Designing a nanobody against a DUF4440 domain-containing protein

The target is a DUF4440 domain-containing protein from Micromonospora.

Target sequence: MIGAGAVACALVHRDKNEAIRHCQAAISKKLRAPSTAEFTDTIVSRGDSGFGTHYYDVAGTVDAQNGFGAMVRGEYTCELTQRPDGQWLVTSTRVL

Starting nanobody, numbered sequentially along the chain: EVQLVESGGGLVQAGGSLRLSCVASGIILSSYLMAWYRQPPGNERDWVATIVGGRTIYADSVKGRFTVSRDNAKNTLYLQMNSLEPEDTATYYCWDGRNKIWGQGTLVTVSS

Structure prediction before any mutation:
């Protein structure tokens, strides 16, 4: 239902989706065959600094081709910061 | 074959604590993405927490109250639940992200 809290919730969902997009773009740069990447089971969590900065943790699974064309599965994580002006910074990426 | 078996659920009063266990077999947990989900009665499964590598990540609704840990020697994932509220009533499921499998679930009921 739409109420006073629904607008704030929609903005948080939009920002979480942006964190995922930035994370997965950064993870793709670490992959052998980024065009083959399939991201699944993604979660995202947000935290606040109290100064308008938001911190995000993103994690999930990624399937992508190795150098022999076989699909292999890995796990990935990102740490991200959204600054008060809306600028995104990917502060950490790992593929496991 | 990979299997996940949850235990530790039960009836607890609001404000109480429970520790859930998920014992994995057929895999070694040290680097695998593992998660806890919960399904409240009549609702969809909701993400609760994830552990991947050395990082733990929590849904906003449980931050500060729930803690995920793993004991690699016992191949076991834990969910410590403190300050339980009736809204935490659900069947709790362990999830293995690498093999895409669920455990059978353990019911947690929080009474007022």
């Amino acid at each position: 239902m739409i109420g006073a809290g629904a607008v704030a919730c929609a903005l948080v969902h939009r920002d979480k989706n942006e964190a995922i997009r930035h994370c997965q773009a950064a993870i793709s740069k670490k992959l052998r065959a980024p065009s083959t990447a399939e991201f699944t089971d993604t979660i995202v969590s947000r935290g606040d600094s109290g100064f308008g900065t938001h911190y995000y943790d993103v994690a999930g699974t990624v399937d992508a081709q190795n150098g022999f064309g076989a699909m292999v599965r890995g796990e990935y994580t990102c740490e991200l910061t959204q600054r008060p002006d809306g600028q995104w910074l990917v502060t950490s990426t790992r593929v496991l | 074959e990979v299997q996940l078996v949850e235990s530790g659920g039960g009836l607890v009063q609001a404000g109480g604590s429970l520790r859930l266990s998920c014992v994995a077999s057929g895999i070694i947990l040290s680097s695998y993405l593992m998660a806890w989900y919960r399904q409240p009665p009549g609702n969809e499964r909701d993400w609760v927490a994830t552990i991947v590598g050395g990082r733990t990540i929590y849904a906003d609704s449980v931050k500060g109250r729930f803690t995920v840990s793993r004991d690699n020697a016992k191949n076991t994932l834990y969910l410590q639940m403190n300050s339980l509220e009736p809204e935490d009533t659900a069947t709790y499921y362990c999830w293995d992200g690498r093999n895409k499998i669920w455990g059978q679930g353990t019911l947690v009921t929080v009474s007022s």

Nothing here is measured: all structures and changes in binding are computed predictions.

The first design combines Leu33→Arg in CDR1 with Val52→Ala in CDR2, and predicted binding is much weaker. In the starting nanobody, Leu33 rests against target Gly60 and Glu75, and Val52 against target Thr77. The variant has no reliable pose. Added charge or lost hydrophobic bulk could be responsible, and the starting sequence remains the current lead.

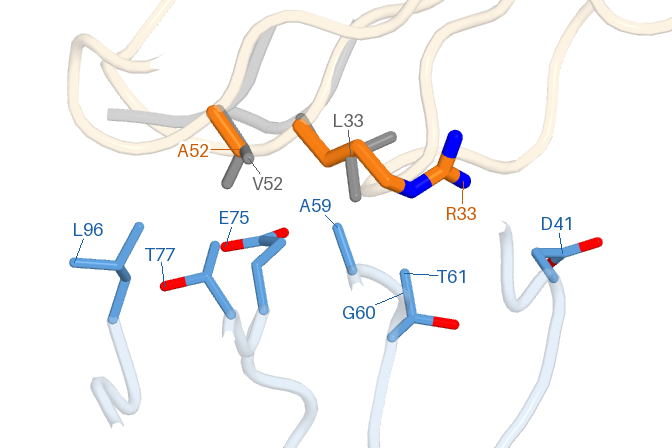
Leu33→Arg and Val52→Ala overlaid on the earlier pose near target Gly60, Glu75 and Thr77, with old side chains gray, new ones orange and target residues blue. Each close-up shows one of several predicted models, with close polar atoms joined by dashes; a bond that most other predictions lack is treated as absent in the text.

With Ser30→Thr and Val52→Ile, predicted affinity increases greatly. Neither residue at position 30 holds a steady contact. Where valine reaches only target Thr77, isoleucine also meets Ala59, Glu75, Tyr76 and Leu96. Binder Ser31 and the Tyr32 backbone gain hydrogen bonds to Glu75, and Tyr32 meets Leu96. Fuller packing across the target's strands is a plausible cause, though the substitutions are not tested separately. Both enter the current lead.

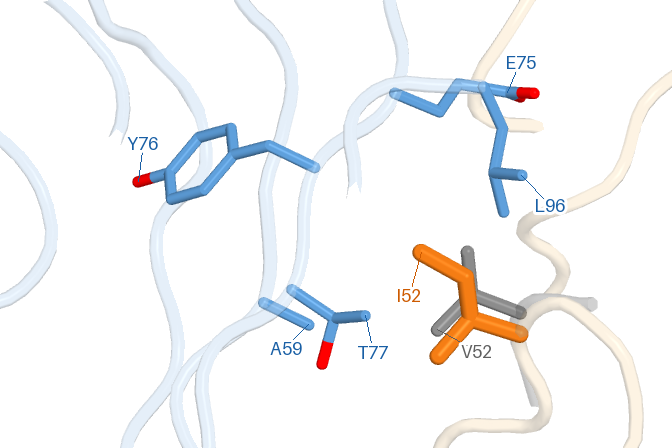
Val52→Ile with target Ala59, Glu75, Tyr76, Thr77 and Leu96.

Ile52→Leu makes predicted binding much weaker. Leucine keeps most of isoleucine's neighbors but misses target Ala59, and the backbones of binder Gly53 and Arg98 lose hydrogen bonds to target Arg94 and Glu75, respectively. The side chains are isomers, so shape appears to matter here, perhaps isoleucine's branch close to the backbone.

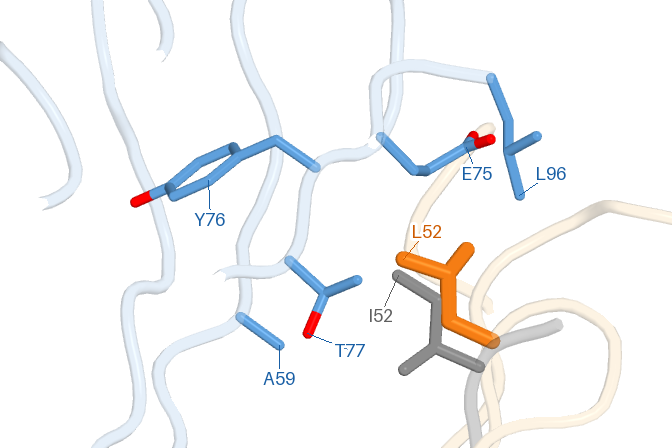
Ile52→Leu with target Ala59, Glu75, Tyr76, Thr77 and Leu96.

Pairing Tyr32→Ile with Ile57→Ser brings a large decrease in predicted affinity. In the current lead, Tyr32 touches target Leu96 and bonds to Glu75 through its backbone, while binder Ile57 lies against target Ile43 and Asp57. No dependable pose emerges, and this design alone cannot apportion the loss.

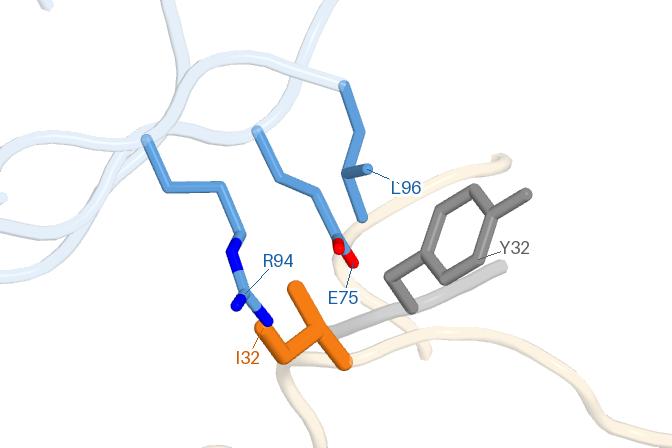
Tyr32→Ile with target Glu75, Arg94 and Leu96.

For Leu33→Lys with Lys100→Asp, predicted binding is far weaker. Lys100, in CDR3, forms a salt bridge with target Asp41 and hydrogen bonds with Thr40 and Thr61. Aspartate would bring like charges together there, while lysine at 33 would put a charge where leucine packs. Either could hurt, but the complex is too uncertain to inspect.

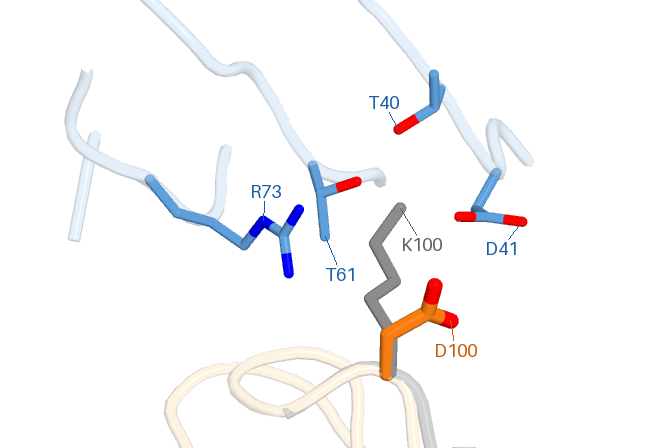
Lys100→Asp overlaid on the earlier pose, with target Thr40, Asp41, Thr61 and Arg73.

Ile57→Ser by itself sharply decreases predicted affinity, again leaving no reliable pose. Small, polar serine presumably cannot replace isoleucine's packing against target Ile43 and Asp57. This substitution is enough to account for the earlier loss with Tyr32→Ile, whose own effect remains unknown.

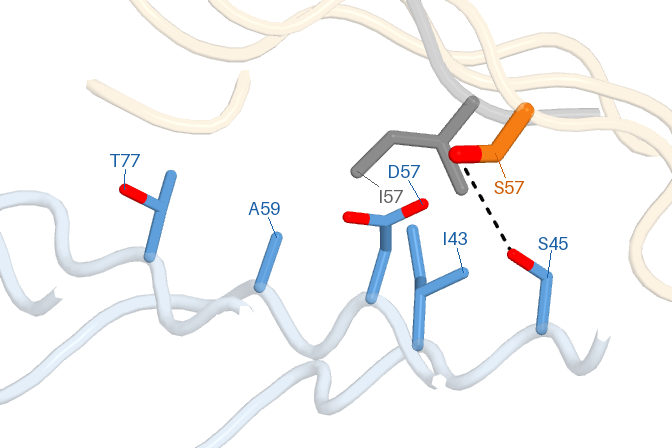
Ile57→Ser with target Ile43, Ser45 and Asp57.

Next come Arg55→His and Arg98→Glu, and predicted binding is much weaker. Arg55, in CDR2, forms salt bridges with target Asp57 and Glu79 and a hydrogen bond with Thr77; Arg98, in CDR3, pairs with target Glu75. The variant finds no convincing pose. Histidine is shorter and mostly neutral, and glutamate reverses the charge, so both may suit this acidic surface poorly.

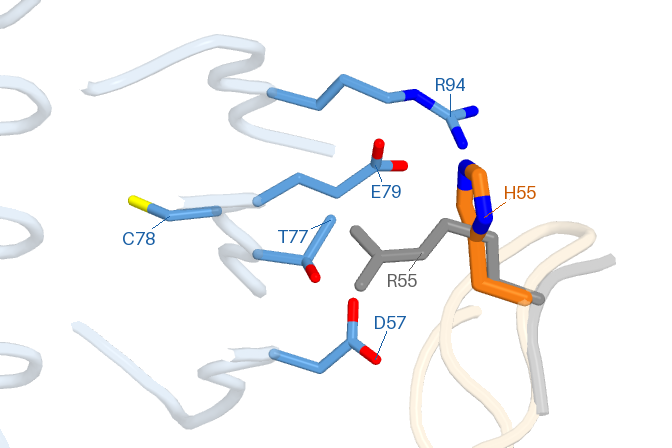
Arg55→His overlaid on the earlier pose, with target Asp57, Thr77 and Glu79.

Under Arg55→Tyr alone, predicted affinity decreases steeply. The nanobody adopts a different pose, with tyrosine against target Ile43 and arginine's salt bridges to Asp57 and Glu79 gone. That acidic pair seems to need a positive partner to hold the original arrangement.

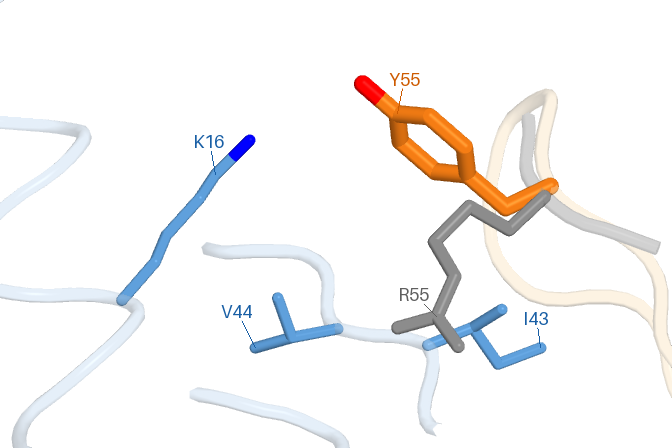
Arg55→Tyr with the old binder overlaid on the new pose, near target Lys16, Ile43 and Val44.

Tyr32→Asn makes predicted binding stronger. Asparagine retains the backbone hydrogen bond to target Glu75 and the contact with Leu96, and adds a side-chain hydrogen bond to Glu75. Its amide is a good donor to a carboxylate, which may outweigh the loss of binder Arg98's backbone bond to the same glutamate. Asn32 joins the current lead.

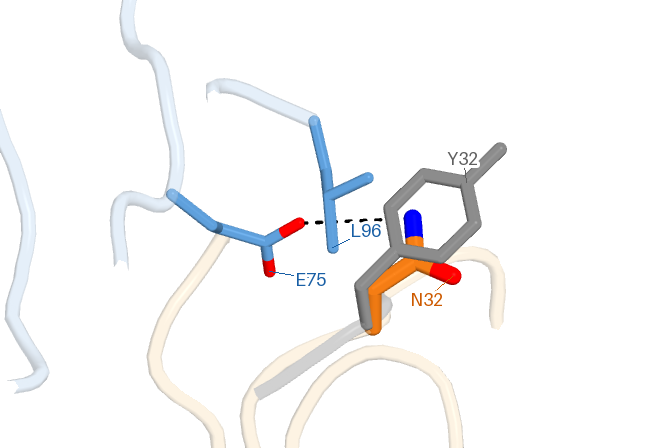
Tyr32→Asn with target Glu75 and Leu96.

When Gly53→Gln accompanies Arg98→Tyr, predicted affinity decreases. Glutamine replaces glycine's backbone hydrogen bond to target Arg94 with a side-chain one and touches Leu96. Tyrosine lies against target Arg73 and Glu75 but gives up the salt bridge and arginine's bonds to the Arg73 and Leu96 backbones. Binder Ser31 also loses target Glu75, and Ile52 loses Tyr76. Either substitution could be responsible.

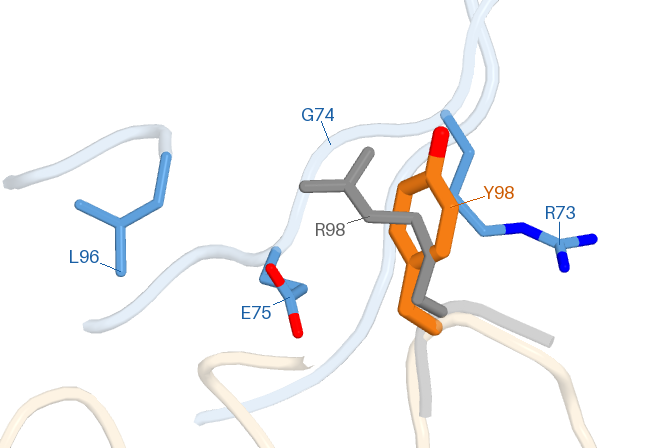
Arg98→Tyr with target Arg73, Gly74, Glu75 and Leu96.

With only Arg98→Tyr, predicted binding is essentially unchanged. The salt bridge and binder Ser31's hydrogen bond disappear again, but the backbone bond to target Arg73 persists. Tyrosine's packing, along with new packing of binder Asn32 against target Glu75, may compensate. This points to Gly53→Gln as the likely cost in the previous design. The current lead keeps Arg98.

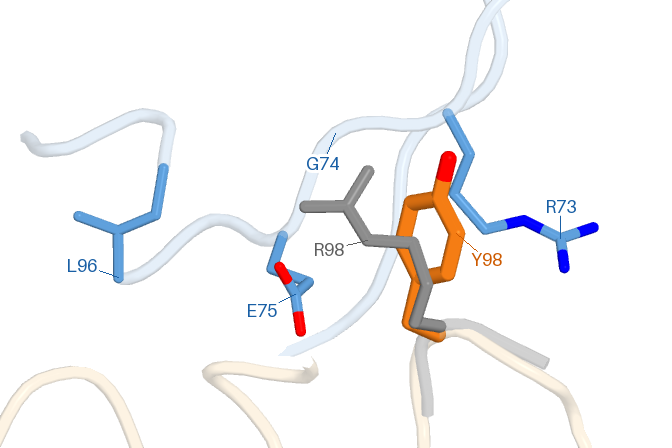
Arg98→Tyr as a single substitution, with target Arg73, Gly74, Glu75 and Leu96.

Asn32→His together with Lys100→Arg gives weaker predicted binding. Histidine only grazes target Glu75 and Leu96, losing asparagine's hydrogen bonds. Arginine pairs with target Asp63 instead of Asp41 and drops the bonds to Thr40 and Thr61, while binder Ile52 slips off target Ala59 and Glu75. Keeping the charge does not keep the contacts, although the loss cannot be assigned to either site.

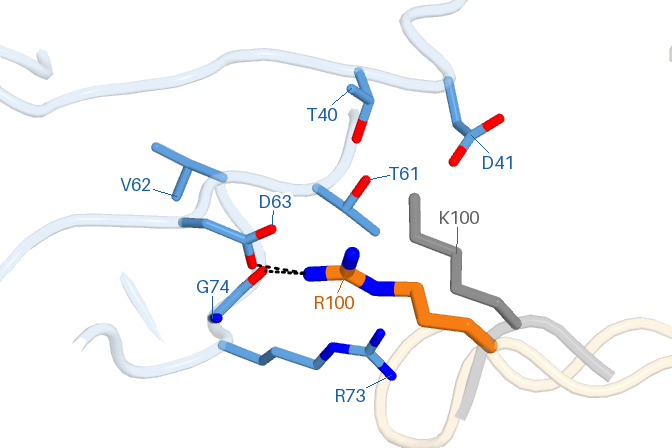
Lys100→Arg with target Thr40, Asp41, Thr61, Asp63 and Arg73.

Arg55→Gln produces a large decrease in predicted affinity. The pose changes, and glutamine ends up against target Ile43, bonded to the Val44 backbone. Like tyrosine, it can donate hydrogen bonds but has no charge, which strengthens the inference that target Asp57 and Glu79 call for a positive side chain.

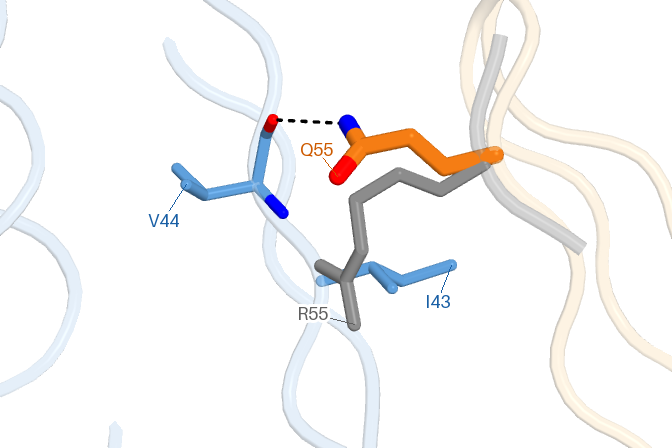
Arg55→Gln with the old binder overlaid on the new pose, near target Ile43 and Val44.

With Tyr58→Arg and Lys100→Asp, predicted binding is far weaker. The nanobody shifts pose: position 58 loses its backbone hydrogen bond to target Ser45, and Asp100 pairs with target Arg94 instead of occupying lysine's site. Repulsion from target Asp41 would fit both designs containing Asp100, but neither isolates it.

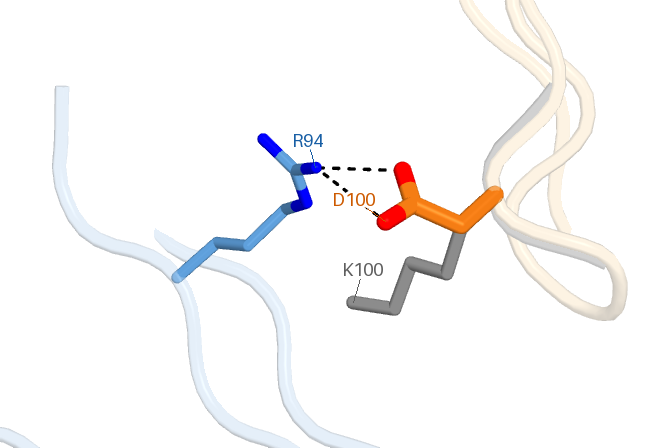
Lys100→Asp with the old binder overlaid on the new pose, near target Arg94.

Ser31→Arg decreases predicted affinity markedly. Serine donates a hydrogen bond to target Glu75, whereas arginine hardly reaches that residue despite its complementary charge. Neighboring binder Asn32 loses its hold on target Glu75 and Leu96, and a regained backbone bond from Arg98 does not make up for it. The long side chain probably unsettles CDR1.

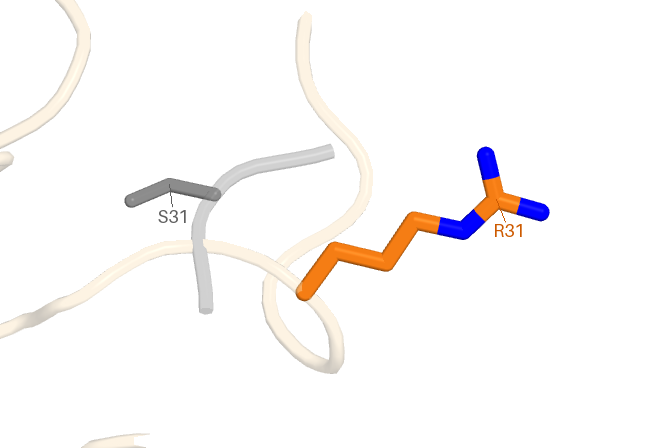
Ser31→Arg with the old binder overlaid on the new pose and no target residue near enough to draw.

Combining Gly53→Met with Gly97→Thr leaves predicted binding much weaker. Methionine lies against target Arg94 and Leu96 without glycine's backbone bond, and threonine presses on target Thr61, which glycine only brushed. Binder Asn32 loses its side-chain bond to target Glu75, and Ile52 loses Ala59 and Glu75. Added bulk at either position may displace these neighbors.

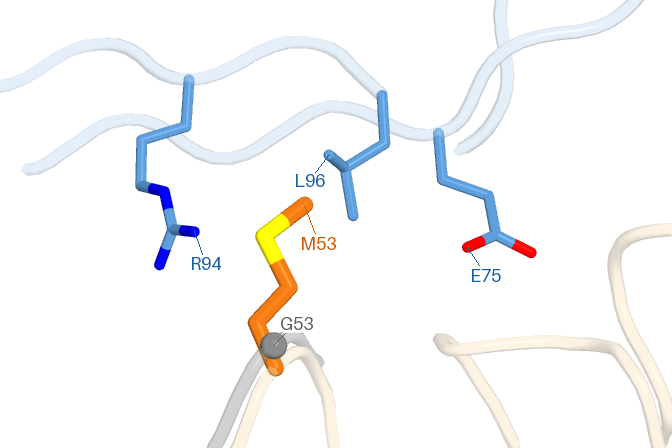
Gly53→Met with target Glu75, Arg94 and Leu96.

The best design overall carries Ser30→Thr, Tyr32→Asn and Val52→Ile. Its predicted binding is much stronger than the starting nanobody's, and its interface is modelled with confidence.

Final sequence: EVQLVESGGGLVQAGGSLRLSCVASGIILTSNLMAWYRQPPGNERDWVATIIGGRTIYADSVKGRFTVSRDNAKNTLYLQMNSLEPEDTATYYCWDGRNKIWGQGTLVTVSS

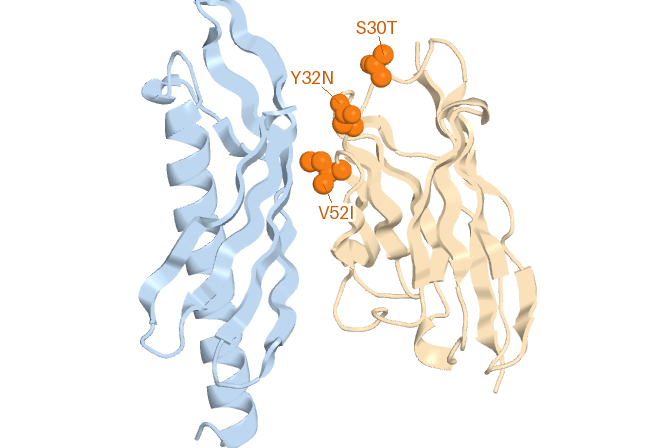
The final complex, with the target pale blue, the binder pale orange and side chains that differ from the start as orange spheres.

For this target, the predictions favor hydrophobic packing on its strands, supported by well-placed polar groups. The binder's clearest preferences are isoleucine at 52, spanning target Ala59, Glu75, Tyr76, Thr77 and Leu96; isoleucine at 57, against target Ile43; and arginine at 55, bridging target Asp57 and Glu79. Compact hydrogen-bond donors, Ser31 and Asn32, suit target Glu75, while position 98 accepts arginine or tyrosine.

On less direct evidence from paired substitutions, the predictions favor keeping binder Leu33 against target Gly60, Lys100 beside target Asp41, Tyr58 beside target Ser45, and glycines at 53 and 97. They disfavor leucine at 52, serine at 57, neutral residues at 55 and arginine at 31, and probably also positive charge at 33 and acidic residues at 98 or 100.